Target, an acylphosphatase from a Thermoplasmata archaeon: MTASGRVDEVGVRLVFTGRVQGVYFRMNTKEEALRLGLRGWVRNLPDGRVEAWVEGDRRAVGQLLEYCQGDIPNAQVDMVDMEEGTISGDYPSFEIRM

Starting nanobody, numbered sequentially along its chain: QVQLQESGGGLVQAGGSLRLSCAASGRTSSINAMGWFRQAPGKEREFVAAIQLLLDYTNYADSVKGRFTISRDNAKNTVYLQMNSLKPEDTAVYYCAAIRGLTRNYKASYWGQGTQVTVSS

A model of the two together, with the target as the first chain:
Amino acid sequence: MTASGRVDEVGVRLVFTGRVQGVYFRMNTKEEALRLGLRGWVRNLPDGRVEAWVEGDRRAVGQLLEYCQGDIPNAQVDMVDMEEGTISGDYPSFEIRM
Amino acid sequence: QVQLQESGGGLVQAGGSLRLSCAASGRTSSINAMGWFRQAPGKEREFVAAIQLLLDYTNYADSVKGRFTISRDNAKNTVYLQMNSLKPEDTAVYYCAAIRGLTRNYKASYWGQGTQVTVSS
């Protein structure tokens, strides 16, 4: 239940596979997430993938996903794994995480 | 481990409408999107429409935009394809597809058996 009446919000864990490290992927993801009003984080994984937690408006999350798959210069996303999670309220903004 | 069951195909006159349904069962928790592909005789299977089950984001082939609408029920286990303003070139076997991961090209991981749609002139 959303006490605030925000029934269109979703939280998702994303894992991006491809040429996604060393190409400013996290920085571009953060900048676009902030533009879209999304909350969460993005980080590099040791295996070369990028992981993110994204929460906010359902349509905005979809726009971020489209952006990351095709609009980040020099990046190439081969696969995105997505799993719904529980919005926690722990993320006041969107940040790059170590 | 995912089963897809289509229904709603049939014969319809040009200009008419049909609504296809696809129910998913089994281990559906790993499915991120569902959609429809079609295959006319002698042609390769082509993408028609998809909906991302969590985000409700939809995508359509250019040839069906404005005429077809994909939707889903609240349980996220059934998707529908409302087909309006049907043309003879829409005649095909329509296949429900489930997509485990996401790519811009919507590669299906599971397929239904298909349902025939025939549009007469």
């Amino acid at each position: 239940m959303t006490a605030s009446g925000r029934v269109d919000e979703v939280g998702v864990r994303l894992v991006f596979t491809g040429r996604v490290q060393g190409v400013y992927f996290r920085m571009n993801t953060k900048e676009e997430a902030l533009r879209l009003g999304l909350r969460g984080w993005v980080r590099n994984l040791p295996d070369g993938r990028v992981e993110a937690w994204v929460e906010g408006d359902r349509r905005a999350v979809g726009q971020l996903l489209e952006y990351c798959q095709g609009d980040i210069p020099n990046a190439q996303v081969d696969m995105v794994d997505m799993e719904e999670g529980t919005i926690s309220g722990d993320y006041p903004s969107f940040e790059i995480r170590m | 481990q995912v089963q897809l069951q289509e229904s709603g195909g049939g014969l319809v006159q040009a200009g008419g409408s049909l609504r296809l349904s696809c129910a998913a069962s089994g281990r559906t928790s790993s499915i991120n999107a569902m959609g429809w592909f079609r295959q006319a005789p002698g042609k390769e299977r082509e993408f028609v429409a998809a909906i991302q089950l969590l985000l409700d984001y939809t995508n359509y082939a250019d040839s069906v935009k404005g005429r077809f609408t994909i939707s889903r029920d609240n349980a996220k286990n059934t998707v529908y394809l409302q087909m309006n303003s049907l043309k003879p070139e829409d005649t095909a076997v329509y296949y429900c597809a489930a997509i485990r991961g996401l790519t811009r090209n919507y590669k299906a991981s599971y397929w239904g058996q298909g349902t025939q749609v025939t549009v007469s002139s």

The site spanned a helical stretch of the target, Arg58 to Gln69, and strands carrying Val10, Val12 and Val77 to Glu84. In the starting binder, Leu54, Leu55 and Tyr57 of CDR2 lay along the helix and neighbouring strand, while Leu102, Thr103 and Arg104 of CDR3 met target Val80, Met79 and Gln69. Every structure and binding outcome here was computed, and none was measured.

Summary for Asn32Asp with Arg104Lys: a predicted neutral change. In CDR1, Asn32 had hydrogen-bonded to the backbone of target Met82, which Asp32 only grazed. Lys104 gave up the arginine's packing on target Gln69 and just reached Val77. Neither contact seemed essential, and the starting design remained the parent sequence.

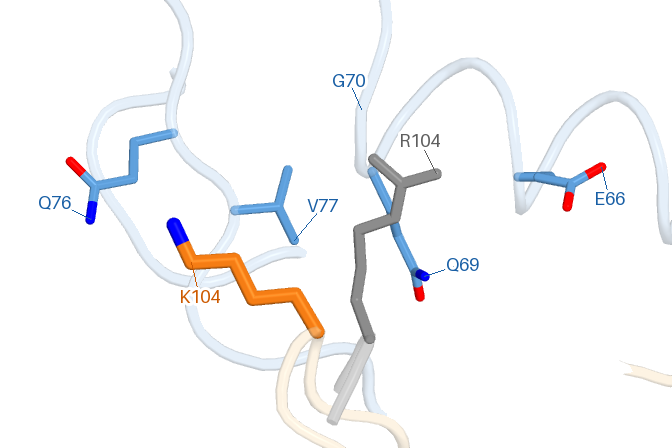
Arg104Lys near target Glu66, Gln69 and Val77, with the old side chain gray, the new one orange and target residues blue. These views use one predicted model apiece and draw its polar contacts as dashes; the text counts only contacts that most of the models share.

Leu53Trp, in CDR2, seemed to help predicted binding. Neither side chain made lasting contact with the target, so the larger ring may have acted by reshaping the loop. Binder Gln52 gained a hydrogen bond to target Glu66, Leu55 reached Gly62, and Asn32 switched to the backbone of Val80, which Leu102 released. This mutant became the parent sequence.

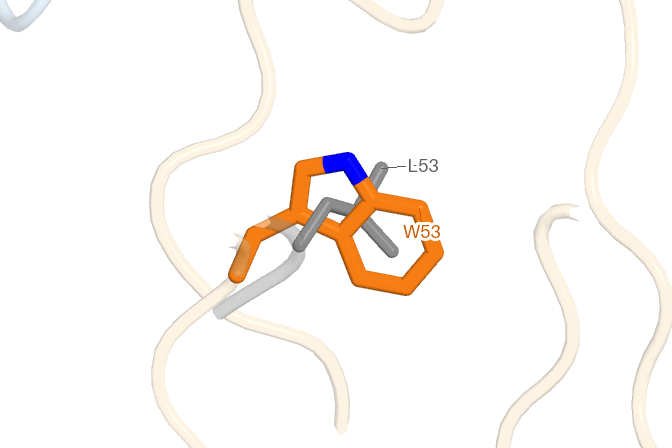
Leu53Trp, with no target residue close enough to draw.

With Ser29Phe, Asp56Gly and Tyr57Phe, engagement was predicted to be impaired. Phe29 in CDR1 stayed clear of the target. Gly56 removed a repulsion with target Asp8, but also the aspartate's packing on Arg58 and Arg59. Phe57 lay against those arginines instead of Gly62, Gln63 and Glu66, suggesting that CDR2 had slipped along the helix. The parent sequence stood.

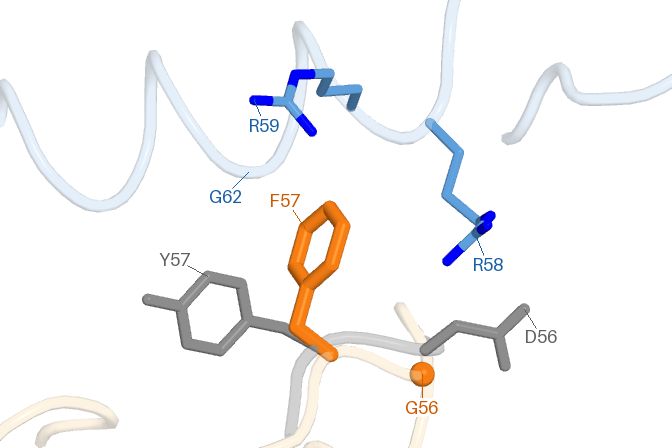
Tyr57Phe and Asp56Gly near target Arg58, Arg59 and Gly62, with the old binder laid onto the new pose.

Leu54Trp, Tyr57Glu and Leu102Lys together were a large predicted setback, and no reliable complex emerged. Leu54 had rested on target Glu84, Tyr57 on the helix around Glu66, and Leu102 on Gln69 and Val77 to Met79. Added bulk, an acid near Glu66 and a charge replacing a packed leucine were all plausible causes. The mutant was dropped.

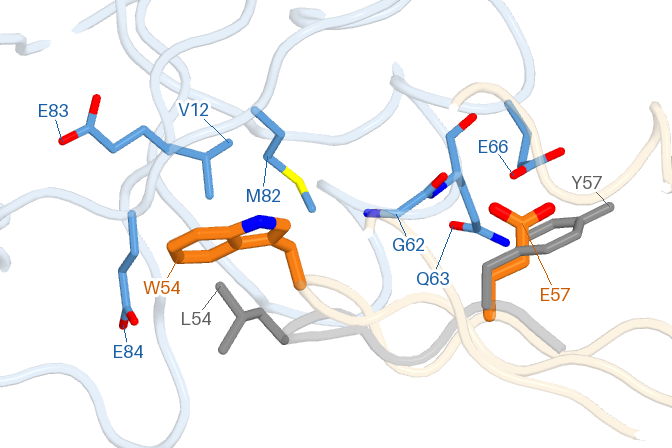
Leu54Trp and Tyr57Glu near target Glu66, Met82 and Glu84, with the mutant laid onto the earlier pose.

Leu54Ala, Leu55Phe and Leu102Asn, in combination, seemed not to matter for predicted binding. Ala54 kept the backbone hydrogen bond to target Arg58 but lost Glu84, while Phe55 spread further, onto Val12, Arg58 and Leu65. Asn102 traded some packing for hydrogen bonds to the backbones of target Gln69 and Val77. Gains may have offset losses, and the parent sequence was kept.

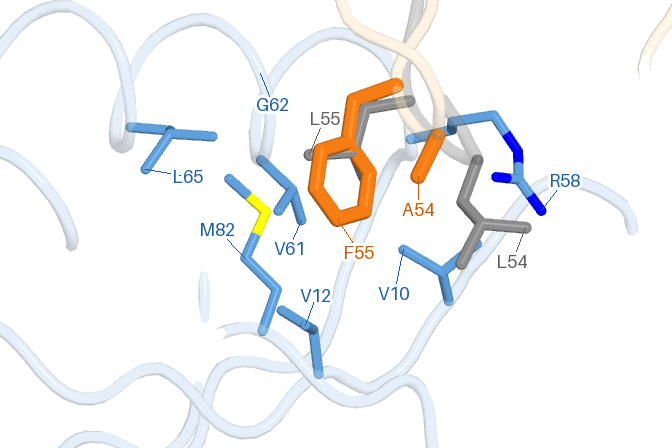
Leu55Phe and Leu54Ala among target Val12, Arg58, Val61, Leu65 and Met82.

On taking Gln52Ile, Arg104Pro and Asn105Arg, the binder was predicted to engage far better. Gln52 had hydrogen-bonded to target Gly62 and Glu66, and Arg104 had formed a salt bridge with Asp71. Ile52 and Pro104 touched the target only lightly, and Arg105 made no stable contact. However, the pose shifted, bringing binder Leu54 onto target Val10 and Val12, and Tyr57 onto Arg59. Better hydrophobic seating may have outweighed the lost polar bonds. All three substitutions were carried forward.

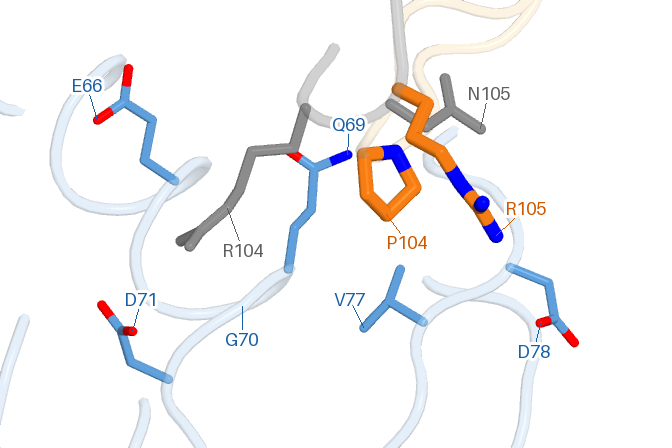
Arg104Pro and Asn105Arg near target Glu66, Gln69, Asp71 and Val77.

Summary for Leu55Glu, Tyr57Gln and Leu102Lys: a large predicted setback, without a dependable pose. Leu55 had sat on target Val61 and Met82, a nonpolar surface ill suited to a carboxylate. Glutamine lacked the ring that Tyr57 laid along the helix, and Lys102 put a charge where the binder's backbone had paired with target Val80. Their separate effects were unresolved, and none was kept.

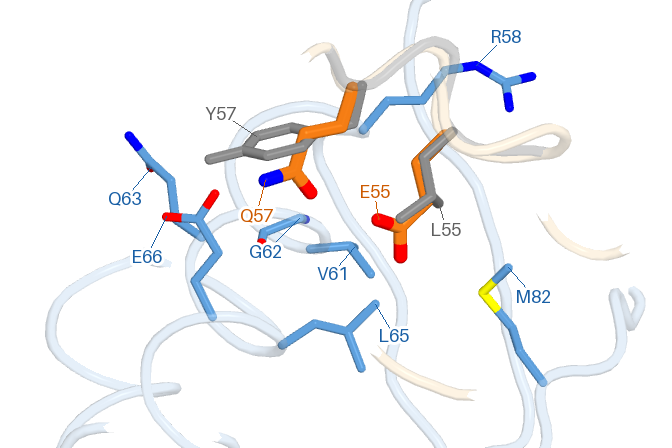
Leu55Glu and Tyr57Gln near target Val61, Glu66 and Met82, with the mutant laid onto the earlier pose.

Leu54Ile, Leu55Met and Tyr57His seemed to hurt predicted binding badly, again leaving the binder without a trustworthy placement. The leucines had covered target Val10, Val12, Val61 and Met82, and Tyr57 had hydrogen-bonded to Glu66. Both leucine replacements were hydrophobic, so side-chain shape or the loss of the tyrosine may have been responsible. The parent sequence stayed.

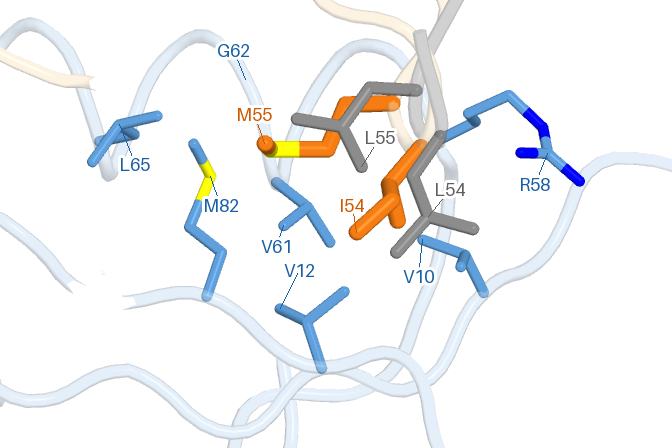
Leu54Ile and Leu55Met beside target Val10, Val12, Val61 and Met82.

With Gly101Ser, Thr103Ile and Pro104Ile in CDR3, engagement was expected to weaken. Light touches became firmer: Ser101 hydrogen-bonded to the backbone of target Val80, Ile103 packed against Asp78 and Met79, and Ile104 against Gln69. Yet binder Leu54 lost target Val12 and Leu55 lost Met82, so CDR3 may have gained at the expense of CDR2. The mutant was set aside.

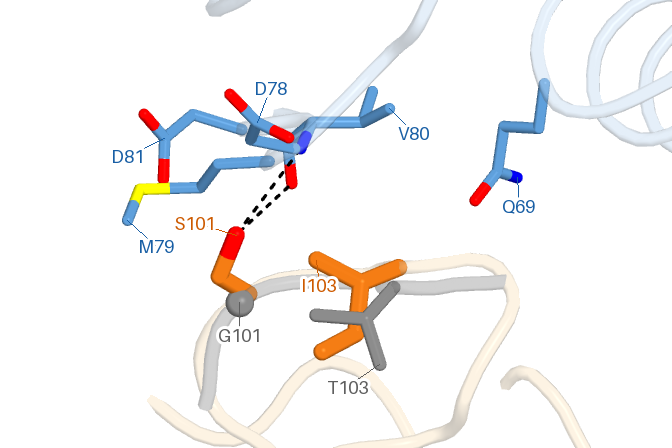
Thr103Ile and Gly101Ser near target Asp78, Met79 and Val80.

Leu54Lys alone was a large predicted setback. The lysine preserved the backbone hydrogen bond to target Arg58 and contact with Met82, but lost Val10, Val12 and Glu84. A charged side chain presumably suited this largely nonpolar patch poorly, and Leu54 was retained.

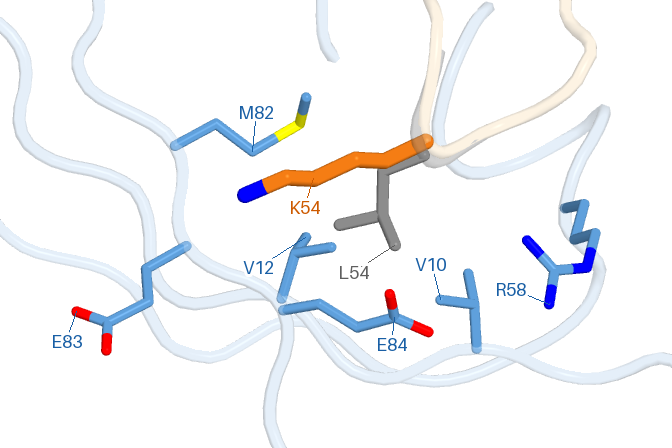
Leu54Lys near target Val10, Val12, Arg58 and Met82.

Tyr57Glu alone seemed to hurt predicted binding severely. The tyrosine had lain across target Arg59, Gly62, Gln63 and Glu66, hydrogen-bonding to the last. Glutamate replaced all this with a negative charge near Glu66, and binder Leu54 came off target Val10 and Val12. Repulsion and lost packing probably both contributed, and Tyr57 stayed.

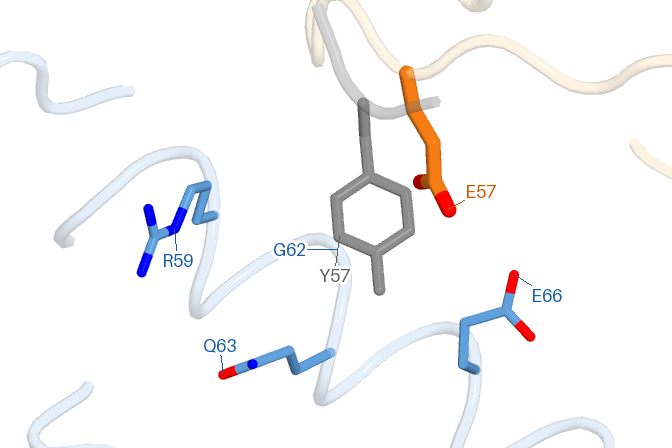
Tyr57Glu against target Arg59, Gly62, Gln63 and Glu66.

With Gly101Arg, predicted engagement was enhanced. Glycine had only skimmed the target strand, whereas arginine packed along Met79 and formed a salt bridge with Asp81, a good match for a long chain with a positive tip. Binder Leu55 also gained target Arg58, although Leu54 lost Val12 and Tyr57 lost Arg59. This became the parent sequence.

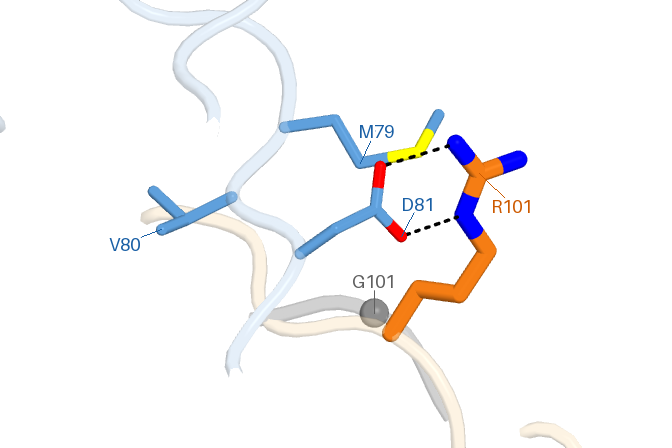
Gly101Arg beside target Met79, Val80 and Asp81.

Summary for Ile52Phe with Asn59Pro: a large predicted setback. Phe52 brushed target Leu65 and Met82 just as isoleucine had, and Pro59 lost the asparagine's faint contact with Glu66. Binder Leu54 left target Val10 and Met82, and Leu55 left Arg58. The ring's bulk or proline's constrained backbone may have distorted CDR2. Neither was kept.

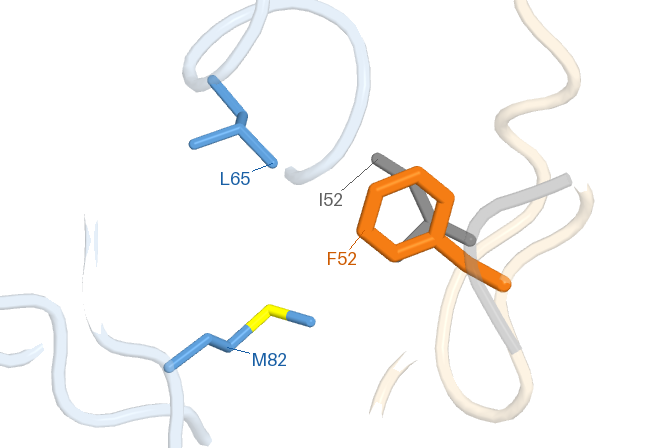
Ile52Phe near target Leu65 and Met82.

Asn32Tyr with Ser109Asp seemed to hurt predicted binding greatly. Tyr32 packed on target Met82, which asparagine had hardly reached, position 109 stayed off the interface, and binder Leu55 lost target Arg58. These modest changes did not explain so large a drop. The parent sequence stood.

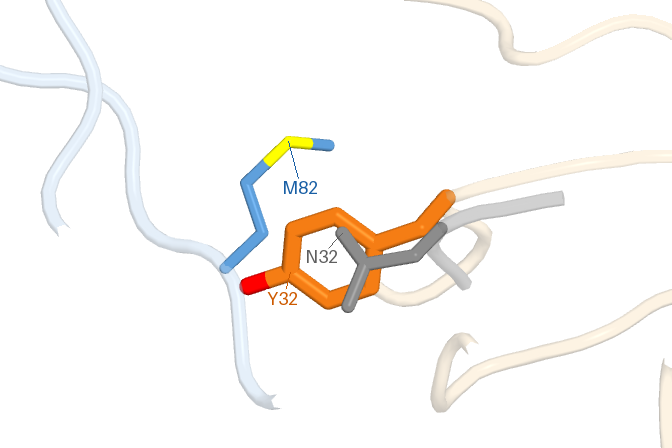
Asn32Tyr next to target Met82.

With Asp56Tyr and Arg101Asp, engagement was predicted to be impaired. Tyr56, like the aspartate, only grazed target Arg58. Asp101 still lay on target Met79 but put a like charge beside Asp81 in place of the salt bridge. That reversal was the likelier cause, consistent with the gain from Gly101Arg, and the mutant was discarded.

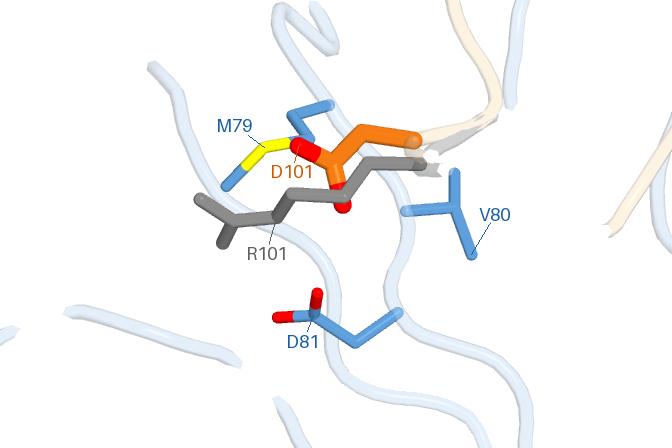
Arg101Asp beside target Met79, Val80 and Asp81.

Asn32Gln with Thr103Ser was a predicted improvement. Gln32 remained marginal at target Met82, and Ser103 loosened the threonine's packing on Met79. Meanwhile binder Pro104 settled against target Gln69 and Val77, perhaps given room by its smaller neighbour. Both substitutions entered the parent sequence.

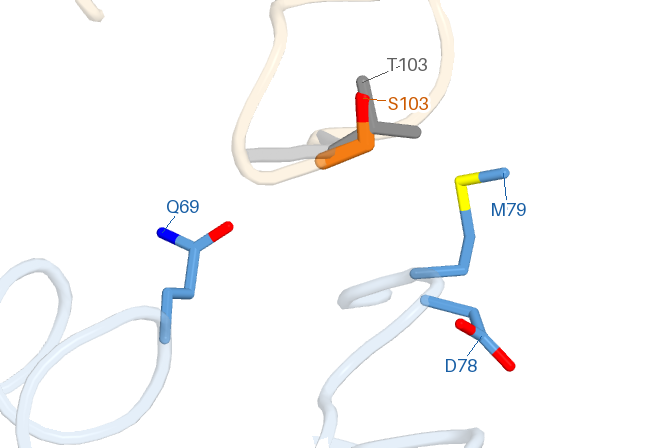
Thr103Ser near target Gln69, Asp78 and Met79.

Leu55Phe, Asn59Phe and Ser103Ile seemed to hurt predicted binding severely, and no credible pose was found. Leu55 had packed on target Arg58, Val61 and Met82, while binder Asn59 and Ser103 had made only glancing contacts. All three side chains grew, so crowding was plausible, though Phe55 had been tolerated earlier alongside Ala54. None was carried forward.

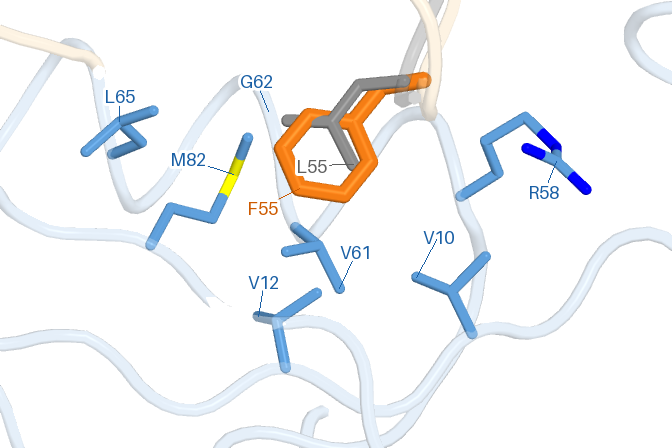
Leu55Phe among target Val12, Arg58, Val61, Leu65 and Met82.

With Asn59Gln, Arg105Thr and Tyr106Phe, predicted engagement was enhanced. The longer Gln59 packed against target Glu66, which asparagine had scarcely reached. CDR3 positions 105 and 106 had no lasting target contact before or after, although indirect effects could not be excluded. All three were kept.

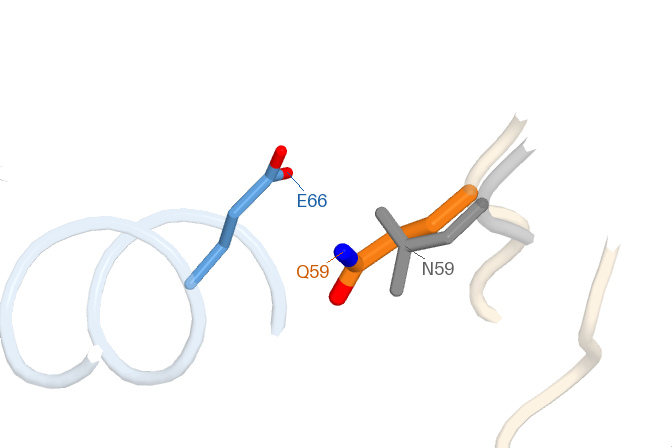
Asn59Gln beside target Glu66.

That mutant was the best overall, with a confidently modelled interface and far better predicted binding than the start. It carried Asn32Gln, Gln52Ile, Leu53Trp, Asn59Gln, Gly101Arg, Thr103Ser, Arg104Pro, Asn105Thr and Tyr106Phe.

Final sequence: QVQLQESGGGLVQAGGSLRLSCAASGRTSSIQAMGWFRQAPGKEREFVAAIIWLLDYTQYADSVKGRFTISRDNAKNTVYLQMNSLKPEDTAVYYCAAIRRLSPTFKASYWGQGTQVTVSS

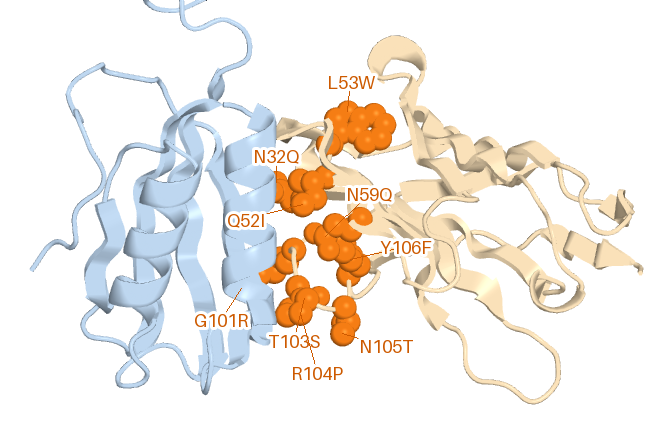
The final complex, with the target pale blue, the binder pale orange and side chains that differ from the start as orange spheres.

The predictions favored a binder anchored by CDR2, with leucines at 54 and 55 on the patch formed by target Val10, Val61, Met82 and Arg58, and tyrosine at 57 lying along the helix and hydrogen-bonding to Glu66. In CDR3, they favored arginine at 101 for target Met79 and Asp81, and leucine at 102, packing on Met82 while its backbone paired with Val80. Gln59 beside target Glu66, and a small Ser103 next to Pro104 on target Gln69 and Val77, also featured, though only in combined substitutions. The clearest things to avoid were lysine at binder position 54 and acids facing target Glu66 or Asp81. Mutants with Lys102 or Ile103 also fared poorly, and extra contacts elsewhere tended not to pay when the CDR2 leucines were unseated.